# Fitting a Nanobody to the Helical Face of an MmcQ-like Protein

The surface that this nanobody covers on its target, an MmcQ-like protein, is mostly helical. It is rich in aspartate and glutamate, with leucine, methionine and proline among the charges.

Target sequence: MTPQELRAFCLNFNASTEEFPFGPEASVFKVLGKMFALSTLGATPLTVNLKCDPDDAVRLREEHPAIVPGWHMNKRHWNTVTVAELPAPMVRELVEDSYDLVVAGLPKAQRLRLDRP

Starting nanobody: EVQLVESGGGVVQPGGSLRLSCAASGFTWSSWRMSWVRQAPGKGPEWVSSIYRYGYLILYADSVKGRFTISRDNSKNTLYLQMNSLRPEDTALYYCARDIRIWRPGYYDYSSQGTLVTVSS

Folding the sequences together gives this model.
């Protein structure tokens, strides 16, 4: 998965926006003001910080060297994923899971606006 | 209305196999992580396995790793659990559950009624 493909996938979610609160090199992808992904798209290796269920995060890190505790983030709830070390469909699944976890924390009215329960 | 209907439970000897199925309706199946949970007599619920919406991310409890295989068929809205090398301690009520991704681990909004698996000689 290329940096351009990762960026396009993150932006394709309903109400997704790209912001640069830490400067132009770090893309922060948000839904209704809440971050669901962060990536320095120009960096090598390409990584993305994603939200994850805390119990799943522990197990995923044990099974996948590409998945480590989130850098500069709440390590209980966030992973850093090295994109090239996983199959692209698996990376897409992790990104979408992060988006849904963030949306699940929103008030019900906002979740319904996003076509989510 | 969300519905989860499981089947495939029964009585089996140690070392035997069973395949559980969970048919889903009333929601957009392919948008949800699904889980199998079991409850042994006199004990609390124990998470068994989870499968993410597209089937690329799969997790197992240590107690079943290598013996159980979770799968899903998104064209049939059906979840499966293949249970091999069954042991008496696997005896439990098994149910499938729709997994809500919220701050609390293991939170489920809908679950099936359960199918009994008994492993005894």
């Amino acid at each position: 998965m290329t940096p351009q493909e990762l960026r396009a996938f993150c932006l394709n979610f309903n109400a997704s926006t790209e912001e640069f609160p830490f400067g132009p090199e770090a893309s922060v992808f948000k839904v209704l003001g809440k971050m669901f992904a962060l990536s320095t798209l120009g960096a090598t290796p390409l990584t993305v910080n994603l939200k994850c269920d805390p119990d799943d995060a522990v197990r995923l890190r044990e099974e996948h060297p590409a998945i480590v505790p989130g850098w500069h983030m709440n390590k209980r709830h966030w992973n850093t994923v090295t994109v090239a070390e996983l199959p692209a469909p698996m990376v897409r699944e992790l990104v979408e899971d992060s988006y849904d976890l963030v949306v699940a924390g929103l008030p019900k009215a906002q979740r319904l606006r996003l076509d989510r329960p | 209305e969300v519905q989860l209907v499981e089947s495939g439970g029964g009585v089996v000897q140690p070392g035997g196999s069973l395949r559980l199925s969970c048919a889903a309706s009333g929601f957009t199946w392919s948008s949800w992580r699904m889980s199998w949970v079991r409850q042994a007599p006199g004990k609390g619920p124990e998470w068994v396995s989870s499968i993410y919406r597209y089937g690329y991310l799969i997790l197992y409890a240590d107690s079943v790793k290598g013996r159980f295989t979770i799968s899903r068929d998104n064209s049939k809205n059906t979840l499966y659990l293949q249970m091999n090398s069954l042991r008496p301690e696997d005896t439990a009520l098994y149910y499938c559950a729709r997994d809500i991704r919220i701050w609390r681990p293991g939170y489920y909004d809908y679950s099936s009624q359960g199918t009994l698996v008994t492993v005894s000689s």

Every structure and binding outcome described here is computed rather than measured. Residues are numbered sequentially along each chain, without an antibody numbering scheme, and belong to the binder unless labelled as the target's. Each mutant is made from, and compared with, the running best, which is initially the starting nanobody.

## 1. R53->E/G55->E

The R53->E/G55->E mutant is predicted to bind far less tightly than the running best. R53 forms salt bridges with target E96 and D100, and the G55 backbone hydrogen-bonds to target E93. The mutant has no reliable placement, plausibly because it brings two carboxylates to an already acidic patch.

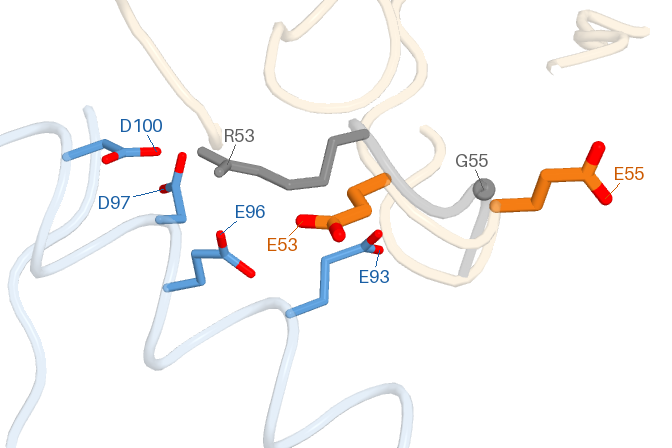
R53->E/G55->E is overlaid on the earlier pose near target E93, E96 and D100, with old side chains gray, new ones orange and target residues blue. Only one of the repeated predictions is pictured each time, with dashes for its possible hydrogen bonds; a bond that most other predictions lack is treated as absent in the text.

## 2. W32->G/R53->N

After W32->G/R53->N, predicted binding falls sharply. W32 has no persistent target contact, though it may support its own loop, and neutral asparagine cannot replace the salt bridges of R53. Either loss could explain why the model finds no convincing complex.

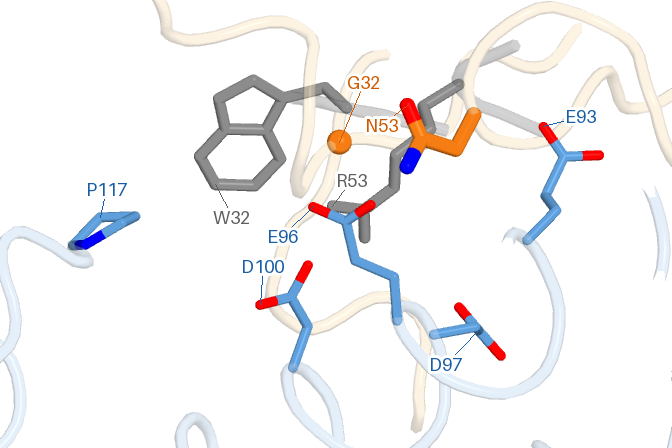
W32->G/R53->N is overlaid on the earlier pose near target E96, D100 and P117.

## 3. Y52->K/R101->L

Y52->K/R101->L is flagged for a large predicted affinity loss. Y52 hydrogen-bonds to target D56 and rests against target E93 and D97, while R101 forms a salt bridge with the same aspartate, D56. Two of that residue's partners change together, and the mutant's position is too uncertain to separate their effects.

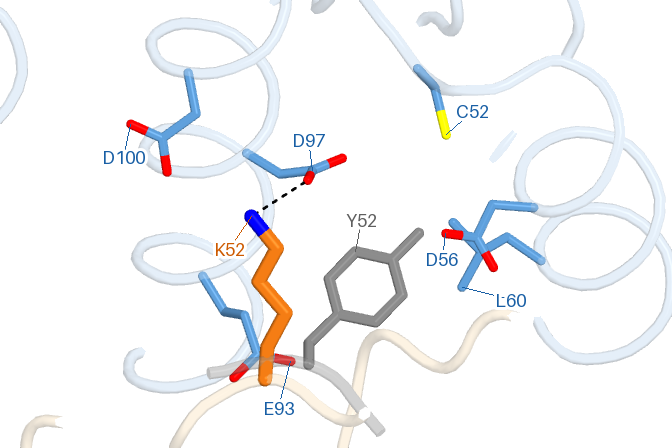
Y52->K is shown with target D56, E93 and D97.

## 4. R53->K/L57->Y

The R53->K/L57->Y mutant is modelled as a much weaker binder than the running best. No dependable pose emerges. Lysine keeps the charge of R53 but lacks its broad hydrogen-bonding group, and tyrosine may be too bulky where L57 nestles against target M90, E93 and L94.

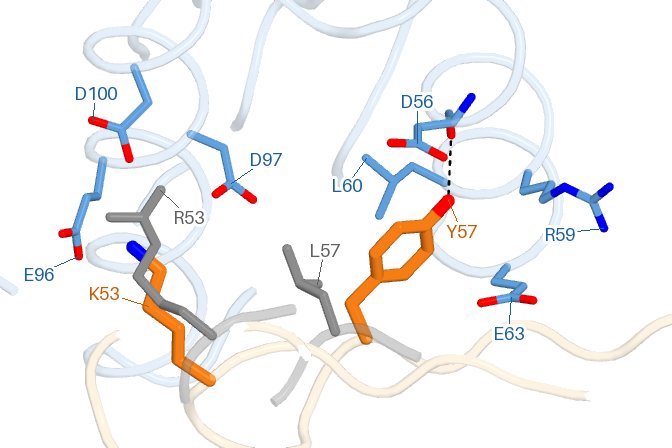
R53->K/L57->Y is shown with target D56, L60, E96 and D100.

## 5. Y56->K/R101->Y

The complex with Y56->K/R101->Y is predicted to be far weaker than that of the running best. The mutations remove a ring that lies against target P89 and M90, along with the charge R101 offers to target D56. Both losses could matter, but the new side chains cannot be placed with confidence.

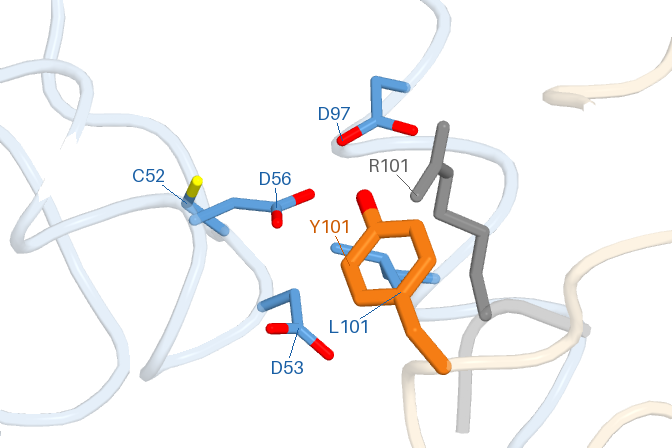
R101->Y is overlaid on the earlier pose near target D53, D56 and D97.

## 6. W32->M/P105->W

After W32->M/P105->W, predicted binding is about the same. Neither position holds a lasting target contact before or after, which fits the indifference. Elsewhere, the Y60 backbone gains a hydrogen bond to target R59 without evident benefit, and the mutations are not kept.

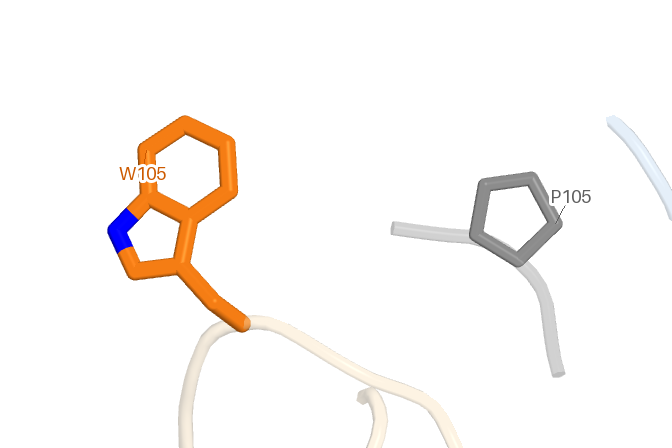
P105->W is shown with the old binder overlaid on the new pose and no target residue near enough to draw.

## 7. R33->K/L57->R

R33->K/L57->R is flagged for a predicted affinity loss. R33 pairs with target D56, and the shorter lysine may reach it less well. Arginine at 57 puts a charge where leucine meets the nonpolar target M90 and L94. Both explanations are inferences, since the mutant lacks a well-defined pose.

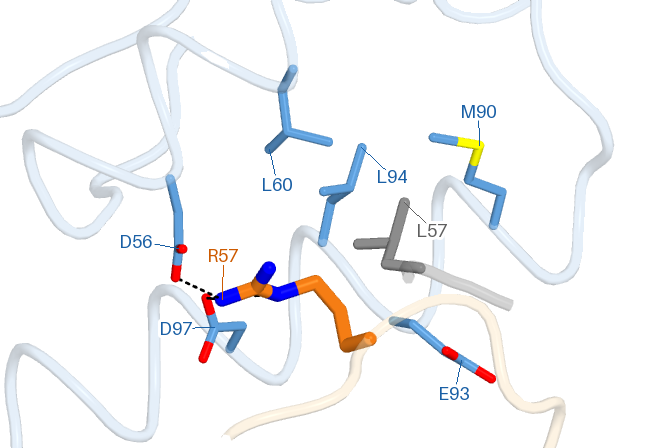
L57->R is shown with target L60, M90, E93 and L94.

## 8. I102->W/W103->Q

The I102->W/W103->Q mutant is expected to bind much like the running best. I102 only grazes target L101 and A104, whereas tryptophan lies against both. Position 103 makes no regular contact with either side chain. The added packing brings no clear net gain, so neither mutation is retained.

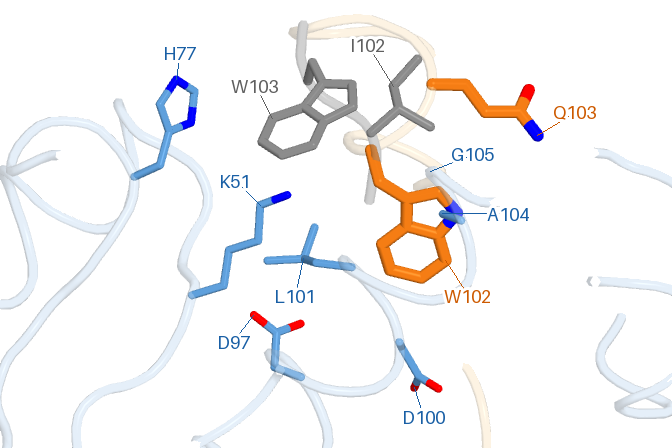
I102->W/W103->Q is shown with target D100, L101 and A104.

## 9. Y54->R/Y56->A

The complex with Y54->R/Y56->A is predicted to be about as tight as that of the running best. R54 replaces a hydrogen bond to target E96 with a salt bridge. A56 still touches target P89 but trades packing on target M90 for E93. Both positions keep their backbone hydrogen bonds to target E93, which may explain the tolerance. The starting nanobody remains the running best.

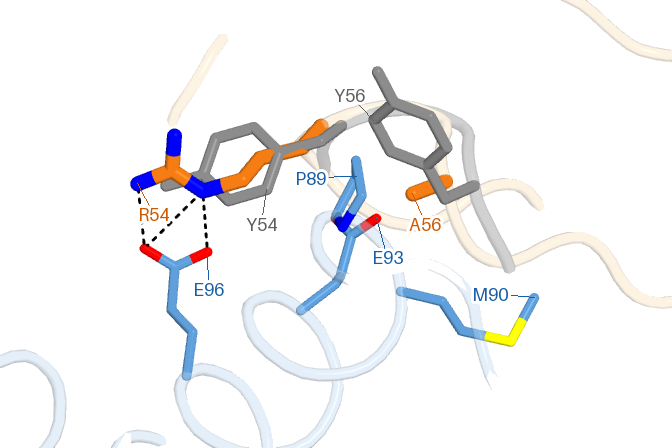
Y54->R/Y56->A is shown with target P89, M90, E93 and E96.

## 10. G55->H/R101->W

After G55->H/R101->W, computed binding is greatly reduced. Histidine may distort the loop where G55 hydrogen-bonds to target E93, since glycine permits backbone angles that other residues resist. Tryptophan also cannot supply the salt bridge from R101 to target D56. There is no trustworthy pose to distinguish these possibilities.

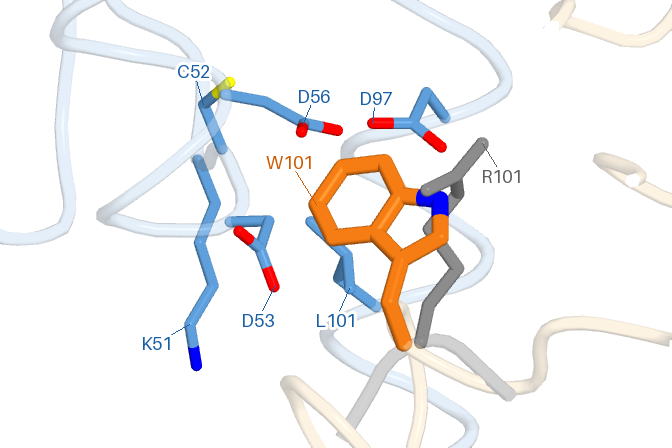
R101->W is overlaid on the earlier pose near target D53, D56 and L101.

## 11. Y56->W/P105->R

Y56->W/P105->R is flagged for a predicted affinity gain and becomes the running best. W56 preserves the contacts with target P89, M90 and E93, and its larger ring also reaches target P87. Proline rings make good partners for aromatic faces.

R105 has no persistent contact, although its charge may suit the acidic surface. The Y60 backbone bonds to target R59, as it does without benefit in mutant 6. The wider packing is an attractive explanation, but neither mutation is tested alone.

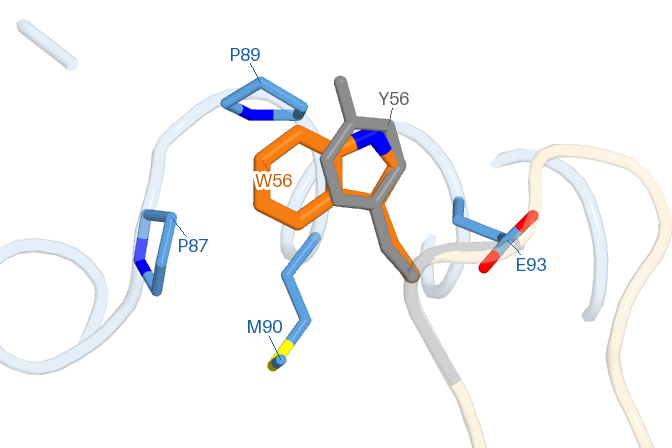
Y56->W is shown with target P87, P89, M90 and E93.

## 12. Y54->F/I102->Y

The Y54->F/I102->Y mutant is modelled as a weaker binder than the running best. Lacking the hydroxyl, F54 loses the hydrogen bond to target E96, and its packing there goes too. Y102 gains a hydrogen bond to target D97 and fuller contact with target L101. Elsewhere, the links from Y60 to target R59 and from K65 to target E63 disappear. The losses apparently outweigh the gains.

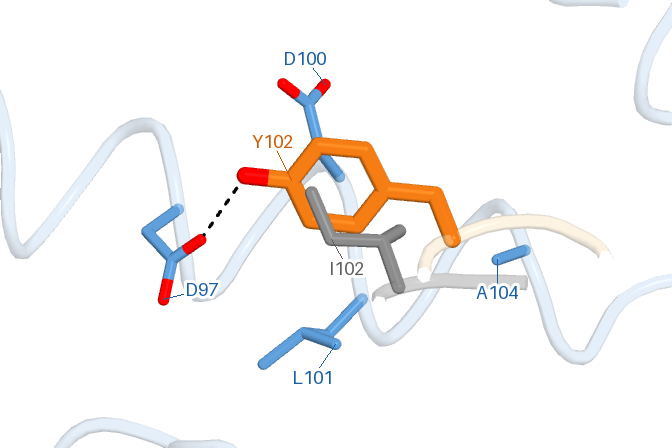
I102->Y is shown with target D97, D100, L101 and A104.

## 13. Y52->K/W103->M

The complex with Y52->K/W103->M is predicted to be far weaker than that of the running best. Its geometry is unresolved. W103 has no steady contact to lose, whereas Y52 meets target D56, E93 and D97. Together with mutant 3, this casts suspicion on lysine at 52, despite its acidic neighbours.

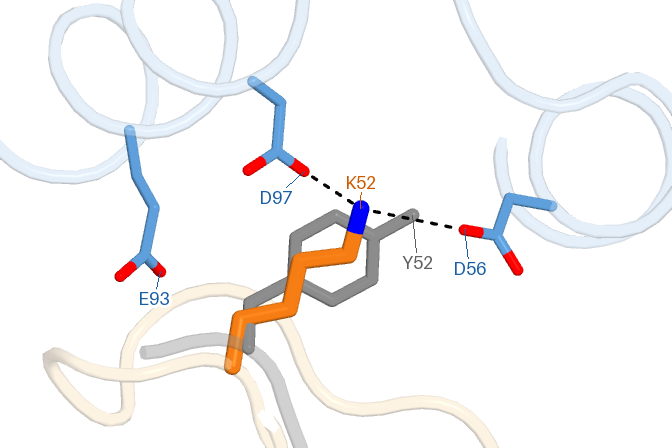
Y52->K is shown beside target D56, E93 and D97.

## 14. L57->V/I100->A

After L57->V/I100->A, predicted binding improves, and both mutations are carried forward. V57 keeps the contacts of leucine with target M90, E93 and L94 and adds target L60. Position 100 has no stable contact in either form, while R33 gains a salt bridge to target D97. One or both smaller side chains may let the binder seat more comfortably.

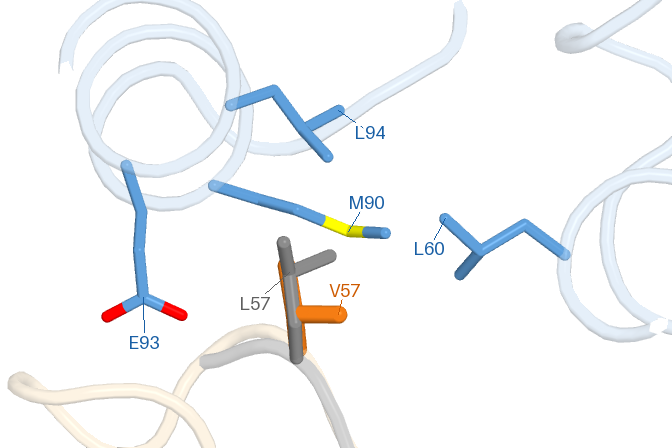
L57->V is shown with target L60, M90, E93 and L94.

## 15. Y52->G/V57->I

Y52->G/V57->I is flagged for a predicted affinity gain and becomes the running best. G52 gives up the tyrosine's contacts and merely brushes target E93. I57 touches only target E93 and L94, without the earlier backbone hydrogen bond. The links from R33 to target D97 and from G55 to target E93 also vanish.

In return, R53 gains hydrogen bonds from its backbone to target E93 and to the backbone of target E96, though it approaches the like charge of target R116. Removing the ring may let the loop settle differently, but the contacts alone do not explain the improvement.

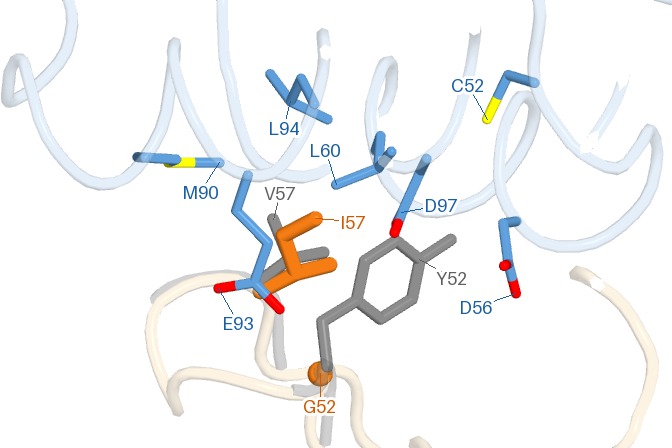
Y52->G/V57->I is shown with target D56, E93, L94 and D97.

## 16. G52->P/Y54->F

The G52->P/Y54->F mutant is expected to be a much weaker binder than the running best. It cannot be placed reliably. Proline restricts the backbone and may disrupt the loop facing target E93, while phenylalanine again removes the hydroxyl that bonds to target E96.

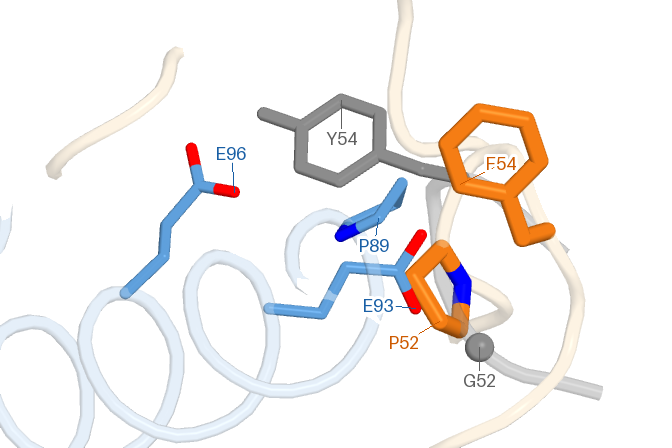
G52->P/Y54->F is shown with target P89, E93 and E96.

## 17. S31->D/I102->Q

The complex with S31->D/I102->Q is predicted to be less tight than that of the running best. D31 loses a glancing contact with target P117 and adds negative charge against an acidic target. I102 rests on target D97 and L101, but Q102 only skims target D100 and A104. R53 also loses its bond to the target E96 backbone. Both charge and poorer packing could contribute.

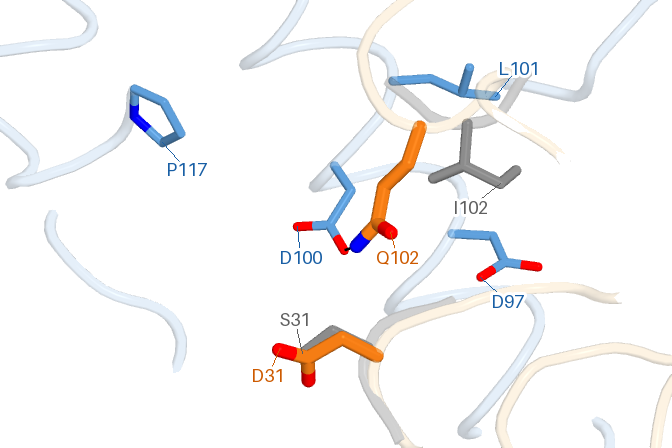
S31->D/I102->Q is shown with target D97, D100, L101 and P117.

## 18. I57->Y/R104->N

After I57->Y/R104->N, predicted binding drops steeply. Y57 hydrogen-bonds to target D56 and E93 and touches target L60, but leaves target L94. R104 lies along target L101, A104 and G105 and bonds to the backbone of the first, whereas the short N104 scarcely reaches target A104. L59 also loses contact with target D56, and D62 its salt bridge to target R59. The new hydrogen bonds seem unable to offset these losses.

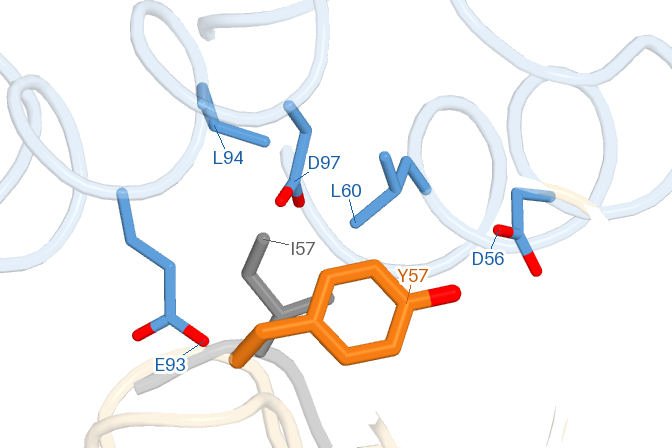
I57->Y is shown with target D56, L60, E93 and L94.

## The resulting design

Mutant 15 is the overall best, with a confidently modelled interface and far better predicted binding than the start. Its accumulated mutations are Y52->G/Y56->W/L57->I/I100->A/P105->R.

Final sequence: EVQLVESGGGVVQPGGSLRLSCAASGFTWSSWRMSWVRQAPGKGPEWVSSIGRYGWIILYADSVKGRFTISRDNSKNTLYLQMNSLRPEDTALYYCARDARIWRRGYYDYSSQGTLVTVSS

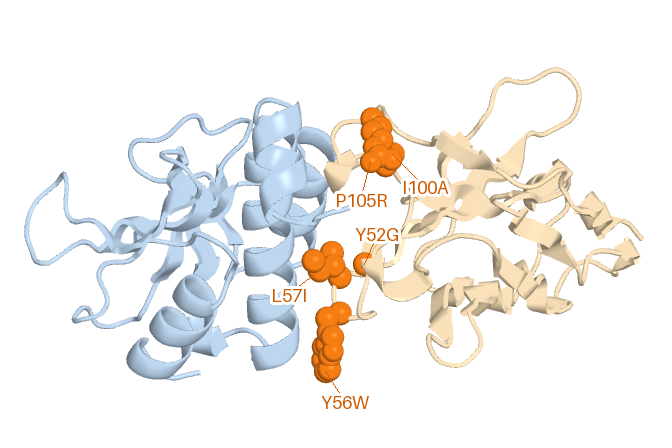
The whole final complex shows the target in pale blue, the binder in pale orange and the side chains that differ from the start as orange spheres.

## What this target wants from a binder

The predictions favor well-placed arginines against the target's acids: R53 at target E96, D97 and D100, R33 at target D56, and R101 at target D53 and D56. They also favor a loop that offers backbone hydrogen bonds to target E93, with glycine at 52 and 55 and a side chain at 54, such as tyrosine, that can bond to target E96.

For packing, they favor tryptophan at 56 over target P87, P89 and M90, and valine or isoleucine at 57 against target L94. I102 and R104 cover the region around target L101.

The predictions disfavor added acidic residues, replacement of R53 or R101, lysine or proline at 52, phenylalanine at 54, and tyrosine or arginine at 57. Because every mutant carries two mutations, each preference for a single position remains an inference.